# Reshaping a nanobody against a bacterial AAA family ATPase

The target is a bacterial AAA family ATPase, or possibly one domain of it, and the binder is a nanobody. Every structure and outcome here is a computed view of the interface, with no lab measurement behind it.

Target: MVVFFGMIASGKSTLGEAWAEQHRAPYYNTDRVRKELAGLRPTDRRAEAAEQGIYAAGFTEKTYCTLLERAAADFSRGEEMVVLDGSYGRREDREAVRRMAALAGARCVFVLCTCREQEVRRRLALRARDPRSVFDGRWEIYLRQREGFELPDAAESADSLCLDTEQEVGVLLVGLGTEVGL

Starting nanobody: QVQLVESGGGSVQAGGSLRLSCAASGQTSSIKTMGWFRQAPGKEREGVAALFTSGGLKYYADSVKGRFTVSLDNAKNTVYLQMNSLKPEDTALYYCAADSNPLSPNLSPDEYDYWGQGTQVTVSA

Structure prediction before any mutation:
């Protein structure tokens, strides 16, 4: 199990999709799953989705549970790796992934994706203008996530690492492969 | 509101070891990240190592991986840099830094709020 996590526009989806493609692994993204559960298309803008409350805490919990159910099904079918992509800013949500992975006999790796605040602003501005983006981010969501984000603690040090997503993706993928022993 | 004081610098021969200390005082409960940076004469300041004060993650520049270890004593509000297998190119003024923003890249000097005055490390061939 490999979990790409961090703030909105932190580069987790770019890196997570590239990693999953390289390893031919199933990939699940919380933003896409939220839209599926609400009956929205992946390309629908968050402004429309926010009015429906799909980013509320209760809907967030349902979204994470759905990702775990899909990952568990994939492991049961013999997949050797599953990639998850979400903010995972609460420790209890990361622990839920660890419990599911342990039951499936799978190792967890948590990859914290970071970048500068001004780069988050730049990426959000670019995404707002890109009609092909499947991710819908707003500055208000960033501020909400920043306020409540729980950094990995000492109990998480064995399965967590941090990457600066302002580096080139190919360099990050090579470095991540070395860190996880692939 | 946060004060950082480095110590432990000095001169050593190549292959030697030094341990730097950085004591934090003031409103230290707001600090989310602490790290070490260095600046050689005529060069820009660069990140060396950092950690989250939550205890979960450590981050190292590629040039020091396997040789340097960053650690934190939360009871003393003190971050350490253990430098082993030192090389002449490690010669620099070493700074302690602290940041209250959990979103900042750990080795990006532009993102750190608080800085110490620096401690000199000199490694002779």
């Amino acid at each position: 199990m490999v979990v790409f996590f961090g703030m909105i526009a932190s580069g987790k989806s770019t890196l997570g999709e590239a990693w999953a493609e390289q390893h031919r692994a199933p990939y699940y993204n919380t933003d896409r799953v939220r839209k599926e559960l609400a009956g929205l298309r992946p390309t629908d803008r968050r402004a429309e989705a926010a009015e429906q409350g799909i980013y509320a805490a209760g809907f967030t919990e349902k979204t994470y549970c759905t990702l775990l159910e899909r990952a568990a099904a994939d492991f049961s079918r013999g997949e050797e790796m599953v990639v998850l992509d979400g903010s995972y800013g609460r420790r209890e949500d990361r622990e839920a992934v660890r419990r599911m992975a342990a039951l499936a006999g799978a190792r967890c790796v948590f990859v914290l994706c970071t970048c500068r605040e001004q780069e988050v602003r730049r990426r959000l501005a670019l995404r707002a203008r890109d009609p092909r983006s499947v991710f819908d981010g707003r500055w208000e969501i960033y501020l909400r996530q920043r306020e409540g984000f729980e950094l990995p603690d000492a109990a998480e040090s064995a399965d967590s690492l941090c990457l600066d997503t302002e580096q080139e993706v190919g360099v990050l993928l090579v470095g991540l492969g070395t860190e996880v022993g692939l | 509101q946060v004060q950082l004081v480095e110590s432990g610098g000095g001169s050593v021969q190549a292959g030697g070891s030094l341990r730097l200390s950085c004591a934090a005082s003031g409103q230290t409960s707001s600090i989310k990240t602490m790290g070490w940076f260095r600046q050689a004469p005529g060069k820009e300041r660069e990140g060396v190592a950092a950690l989250f004060t939550s205890g979960g993650l450590k981050y190292y520049a590629d040039s020091v991986k396997g040789r340097f270890t960053v650690s934190l004593d939360n009871a003393k509000n003190t971050v350490y840099l253990q430098m082993n297998s030192l090389k002449p190119e490690d010669t620099a003024l070493y700074y302690c830094a602290a940041d209250s923003n959990p979103l900042s890249p750990n080795l990006s000097p532009d993102e750190y709020d608080y800085w110490g005055q620096g401690t000199q490390v000199t490694v002779s061939a």

Numbering is sequential along each chain, with no antibody scheme applied.

The nanobody starts out anchored by two loops. In CDR2, Ser54 and Gly56 hydrogen-bond to the target's backbone at Pro152, and Ser54 also at Ala154, while Phe52, Leu57 and Tyr59 rest on a patch that includes target Leu112, Leu151 and Cys162. CDR3 reaches target Met7, Cys115, Arg116, Tyr142, Leu151 and Asp164.

Each trial mutates the baseline, the best nanobody so far, and is compared with it.

## The CDR2 turn

Trial 1. Is binding better after Gly55Phe and Gly56Ile, or not?

Prediction: It is far worse. Gly55 had grazed target Asp153, Ala154 and Ser157, and Gly56 had bonded to the backbone of target Pro152. The variant finds no reliable pose. Glycine permits bends that other residues resist, so bulky replacements may distort this turn.

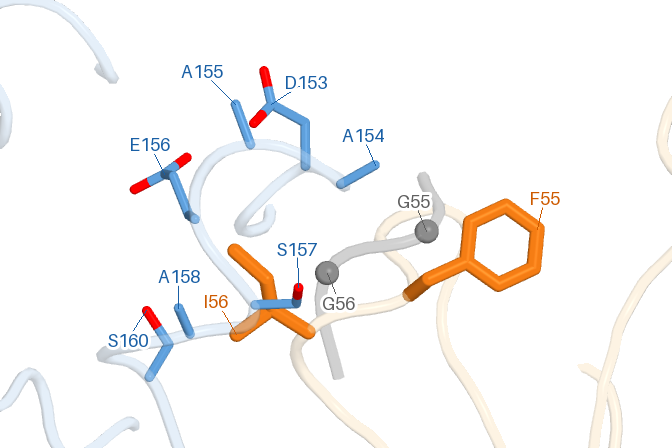
Gly55Phe and Gly56Ile overlaid on the earlier pose near target Asp153, Ala154 and Ser157, with old side chains gray, new ones orange and target residues blue. Each close-up shows one of several predicted models, with close polar atoms joined by dashes; the text follows the consensus of the predictions, so the two can differ.

Trial 2. True or false: Gly55Met with Leu57Tyr would favor binding.

Prediction: False; the pair would strongly disfavor it. Leu57 had nestled against target Pro152, Ser160 and Leu161, and the variant cannot be placed with confidence. A ring might crowd that spot, though losing Gly55 could be enough.

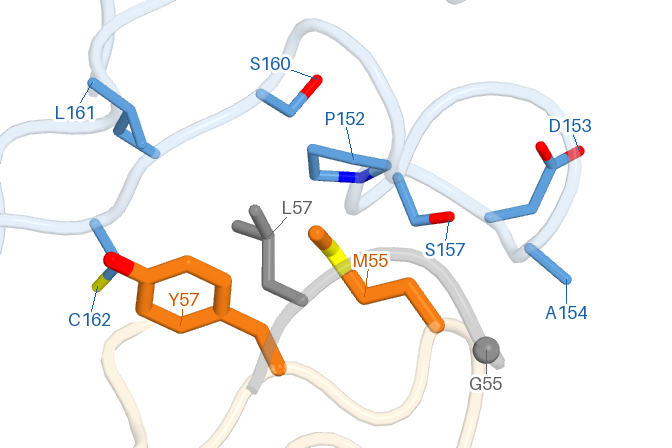
Leu57Tyr and Gly55Met beside target Pro152, Ala154, Ser160 and Leu161.

Trial 3. What happens when the binder carries Lys32Arg and Gly55Ser?

Prediction: Binding probably deteriorates sharply. Lys32, in CDR1, had only brushed target Leu151, and no convincing pose remains. Arginine keeps the charge and serine is small, which hints that position 55 needs glycine's flexibility.

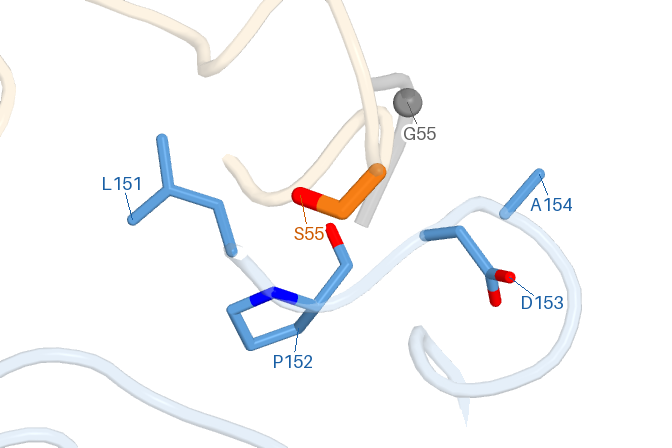
Gly55Ser overlaid on the earlier pose near target Pro152, Asp153 and Ala154.

## The hydrophobic patch and its edges

Trial 4. How does predicted affinity change with Leu57Ile, Leu103Ser and Asn106His?

Prediction: It rises. Ile57 keeps leucine's contacts and adds target Leu112 and Cys162, so its branching may fit this greasy surface better. Ser103 only grazes target Met7 and Tyr142, where leucine had packed, and position 106 shifts its light touch from target Cys162 to Thr114. The credit cannot be divided, and all three enter the baseline.

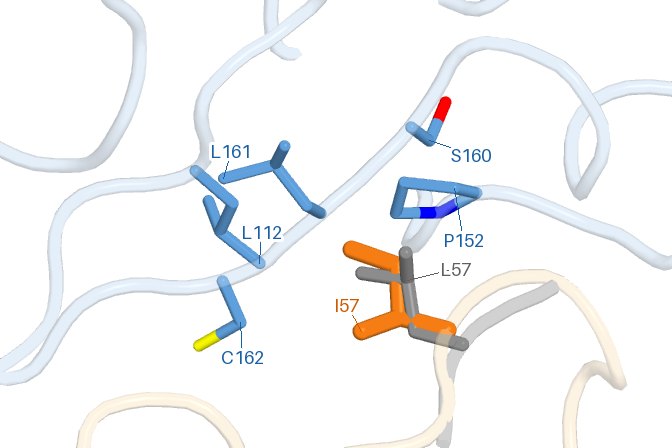
Leu57Ile among target Leu112, Pro152, Ser160, Leu161 and Cys162.

Trial 5. Phe52Ile, Pro105Arg and Ser108Ala would impair recognition of the target. True?

Prediction: True, recognition would suffer. Phe52 had covered target Leu112 and Leu151, Ser108 barely reached target Arg116, and Pro105 had no stable partner in this baseline. The new pose is uncertain. Altered packing or an added positive charge could be responsible.

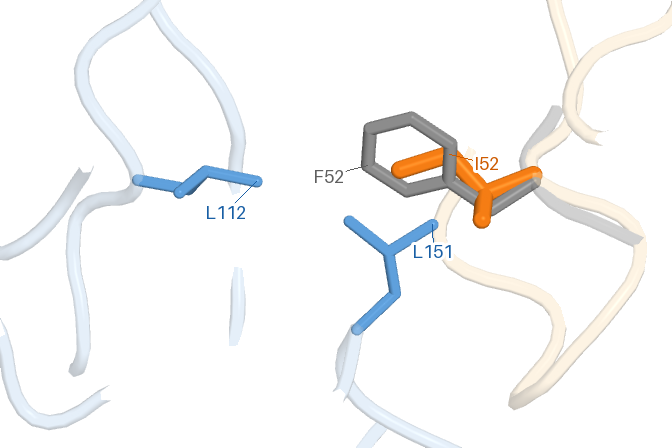
Phe52Ile overlaid on the earlier pose beside target Leu112 and Leu151.

Trial 6. Do Gly55Tyr and Ser108Gln improve binding, or not?

Prediction: They make it much worse. Both original residues had only skimmed the target, Gly55 around Asp153 and Ser108 at Arg116, yet no dependable pose survives. Again, the glycine may matter for the turn's shape.

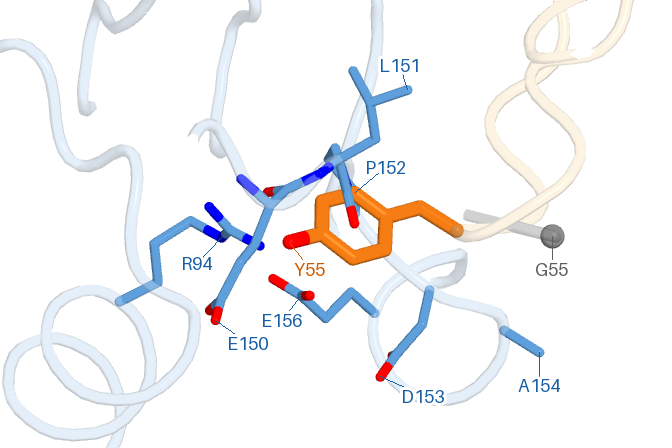
Gly55Tyr overlaid on the earlier pose near target Pro152, Asp153, Ala154 and Glu156.

Trial 7. True or false: Phe52Trp with Ser54Tyr would favor binding.

Prediction: False, by a wide margin. Ser54 had lain against target Leu151 and bonded to the backbone at Pro152 and Ala154. The variant has no trustworthy placement. Tyrosine cannot put a hydroxyl where serine does, and tryptophan may overfill Phe52's space.

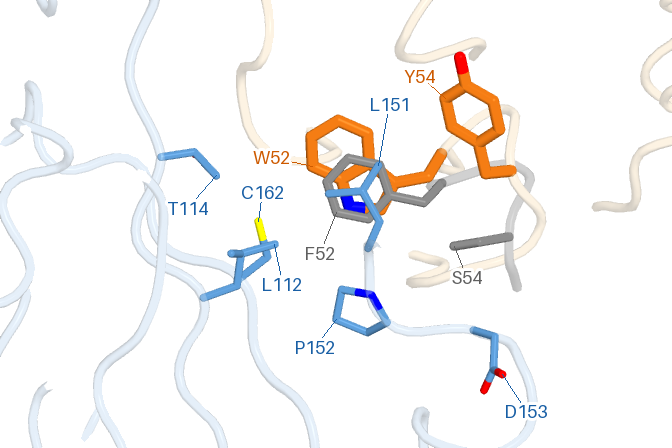
Ser54Tyr and Phe52Trp near target Leu112, Leu151 and Pro152.

Trial 8. What becomes of binding with Phe52Trp and Ser103Tyr?

Prediction: It probably weakens greatly. Ser103 had lightly touched target Met7, Thr114, Cys115 and Tyr142, and the variant does not settle reliably. Tryptophan is shared with the previous trial, so tyrosine may not be at fault.

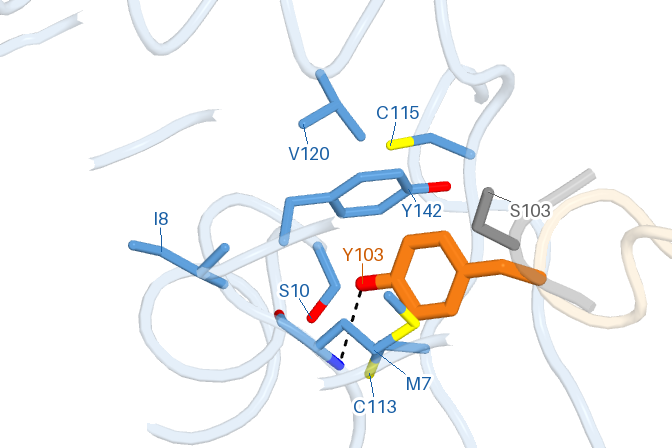
Ser103Tyr near target Met7, Cys115 and Tyr142.

## CDR3 and its neighbors

Trial 9. What do Ser100Asp and Glu111Thr do to predicted affinity?

Prediction: It goes up. Position 100 has no lasting contact before or after, and Thr111 leans on target Arg116 as glutamate did. Ser103 now packs against target Met7, but the contacts offer little explanation for the gain. Both mutations are kept.

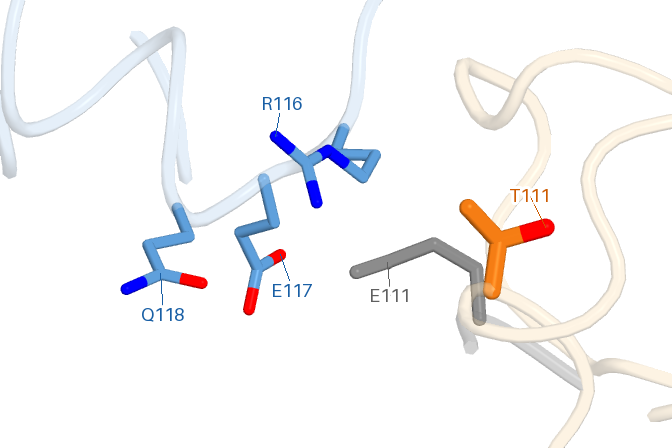
Glu111Thr beside target Arg116, Glu117 and Gln118.

Trial 10. Would Gly56Arg, Ile57Phe and Pro102Asn impair recognition?

Prediction: Yes, severely. They replace the glycine bonded to target Pro152, the isoleucine on the hydrophobic patch, and a proline resting on target Met7, Arg146 and Leu151. No credible pose emerges, and any of the three could be why.

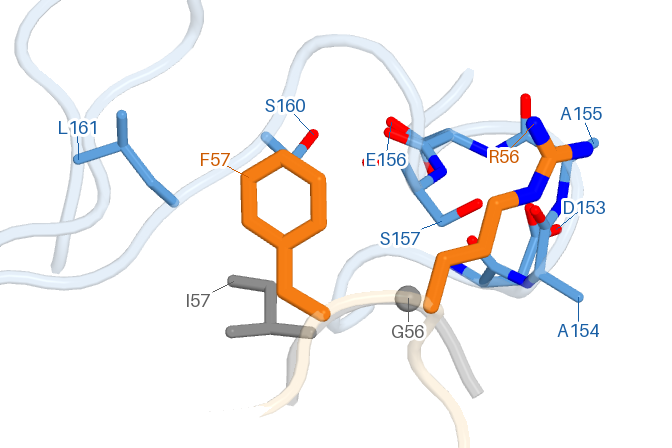
Ile57Phe and Gly56Arg overlaid on the earlier pose near target Asp153, Ser157, Ser160 and Leu161.

Trial 11. Is binding better after Asn101Lys, Ser104Thr and Pro105Met, or not?

Prediction: It is far worse. In this baseline Asn101 hydrogen-bonds to target Glu117, Ser104 skims target Thr114 and Cys115, and Pro105 sits on target Cys115, Arg116 and Asp164. The variant's placement is unresolved, perhaps because three nearby changes reshape the loop.

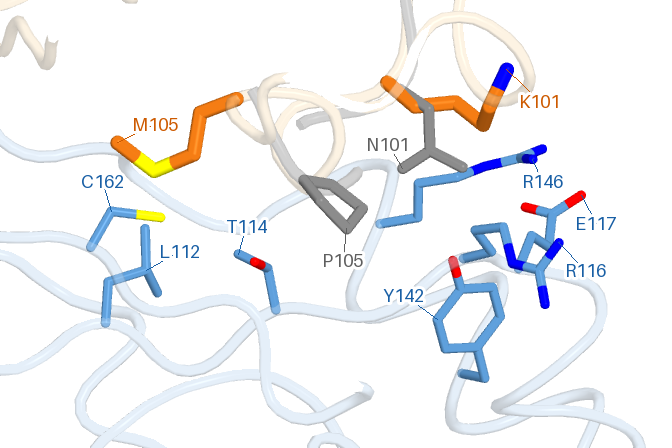
Pro105Met and Asn101Lys overlaid on the earlier pose near target Thr114, Arg116 and Glu117.

Trial 12. True or false: Phe52Leu with Pro105Leu would favor binding.

Prediction: True. Leu52 touches target Leu112 and Leu151 more lightly than phenylalanine did, while Leu105 leaves proline's partners for target Cys162, a suitably nonpolar neighbor. Binder Lys32, Pro102 and Ser103 gain packing on target Leu151, Thr114 and Cys115, respectively. Asn101 loses its hydrogen bond, and Pro102 leaves target Met7 and Arg146. CDR3 seems to reseat itself, and both leucines carry forward.

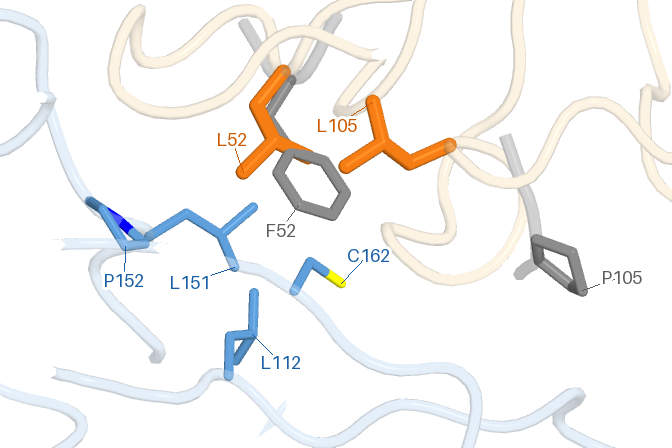
Pro105Leu and Phe52Leu near target Leu112, Leu151 and Cys162, with the old binder overlaid on the new pose.

Trial 13. What happens to binding with Ser103Phe and His106Ser?

Prediction: It probably improves. Serine had rested on target Thr114 and Cys115; Phe103 spreads across target Met7, Arg146, Phe149 and Leu151 and bonds backbone to backbone with Cys115. A nonpolar ring plausibly suits that largely hydrophobic pocket.

Ser106 gives up histidine's hydrogen bonds to target Thr114 and Asp164, retaining only packing on Asp164. Binder Leu105 gains a backbone hydrogen bond to target Thr114 and Tyr59 meets target Cys162, while Lys32 and Pro102 lose their recent gains. Both mutations join the baseline.

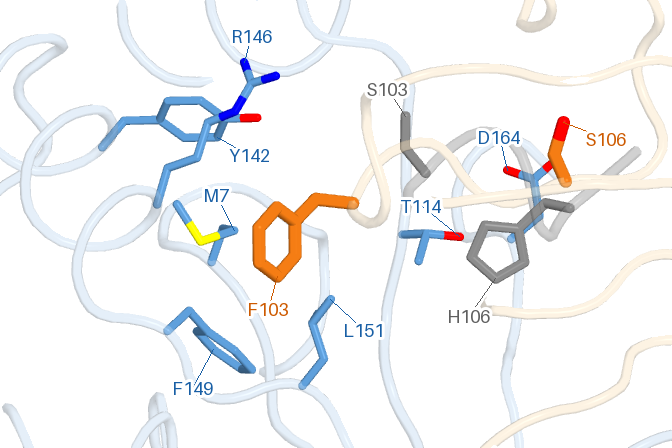
Ser103Phe and His106Ser near target Met7, Phe149, Leu151 and Asp164, with the old binder overlaid on the new pose.

## Backbone contacts in both loops

Trial 14. How does predicted affinity respond to Ser54Pro and Ser106Pro?

Prediction: It falls steeply. Ser54 had bonded to target Pro152 and Ala154, Ser106 had rested on target Asp164, and now no firm pose appears. Proline has neither a hydroxyl nor a backbone NH, so it likely disrupts the bonding at position 54.

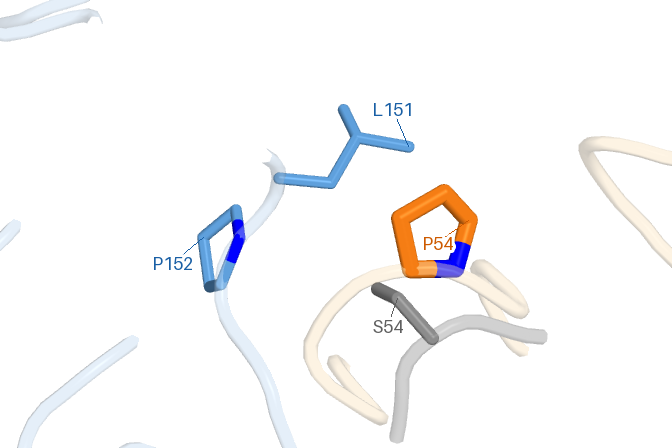
Ser54Pro overlaid on the earlier pose beside target Leu151 and Pro152.

Trial 15. Pro102Gln and Leu105Tyr would impair recognition. True?

Prediction: True, and greatly. Gln102 still meets target Leu151, and Tyr105 still meets target Cys162, but the backbone bonds from binder 105 to target Thr114 and from Phe103 to target Cys115 disappear. Ser54 and Ser106 lose packing, though Leu52 gains some. The loop may have slipped out of register.

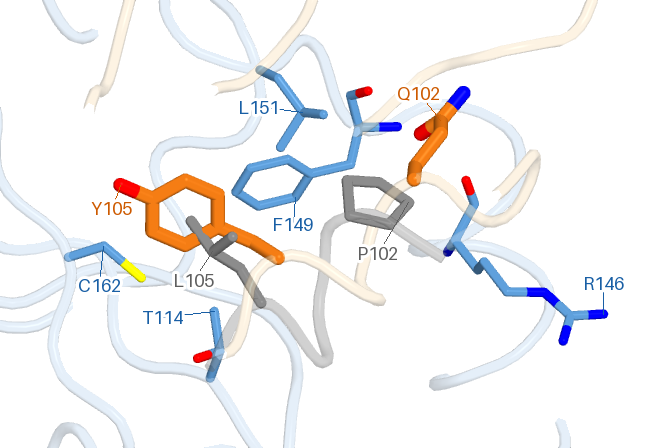
Leu105Tyr and Pro102Gln near target Thr114, Leu151 and Cys162.

## What this target wants

The best design comes from trial 13, with a confidently modelled interface and far better predicted binding than the start. It carries Phe52Leu, Leu57Ile, Ser100Asp, Leu103Phe, Pro105Leu, Asn106Ser and Glu111Thr.

Final nanobody: QVQLVESGGGSVQAGGSLRLSCAASGQTSSIKTMGWFRQAPGKEREGVAALLTSGGIKYYADSVKGRFTVSLDNAKNTVYLQMNSLKPEDTALYYCAADDNPFSLSLSPDTYDYWGQGTQVTVSA

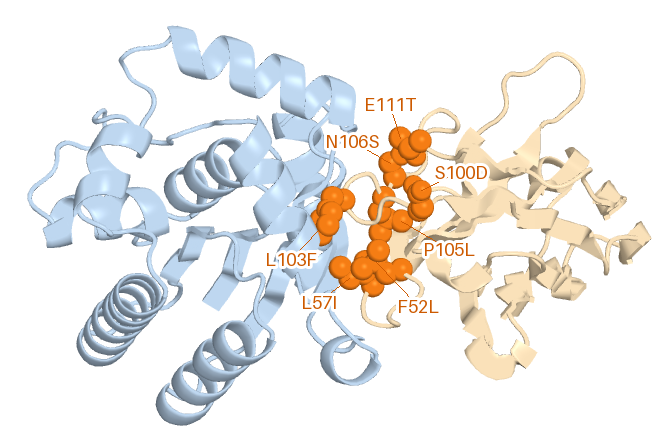
The final complex, with the target pale blue, the binder pale orange and side chains that differ from the start as orange spheres.

In CDR2, the predictions favor a compact Ser54, Gly55, Gly56 turn bonded to the target's backbone at Pro152 and Ala154, flanked by aliphatic Leu52 and Ile57. Binder Tyr59 adds hydrogen bonds to target Asp164 and Gln167, and framework Lys65 forms a salt bridge with target Glu179.

In CDR3, they favor Pro102 on target Leu151, a phenyl ring at 103 against target Met7 and Phe149, and leucine at 105 on target Cys162, with backbone bonds to target Thr114 and Cys115. Small polar residues serve at 106 and 111.

They disfavor replacing any residue of the turn or Pro102, tryptophan at 52, rings at 57, and arginine, methionine or tyrosine at 105. Every mutation was tried alongside others, so these preferences are inferred from combinations.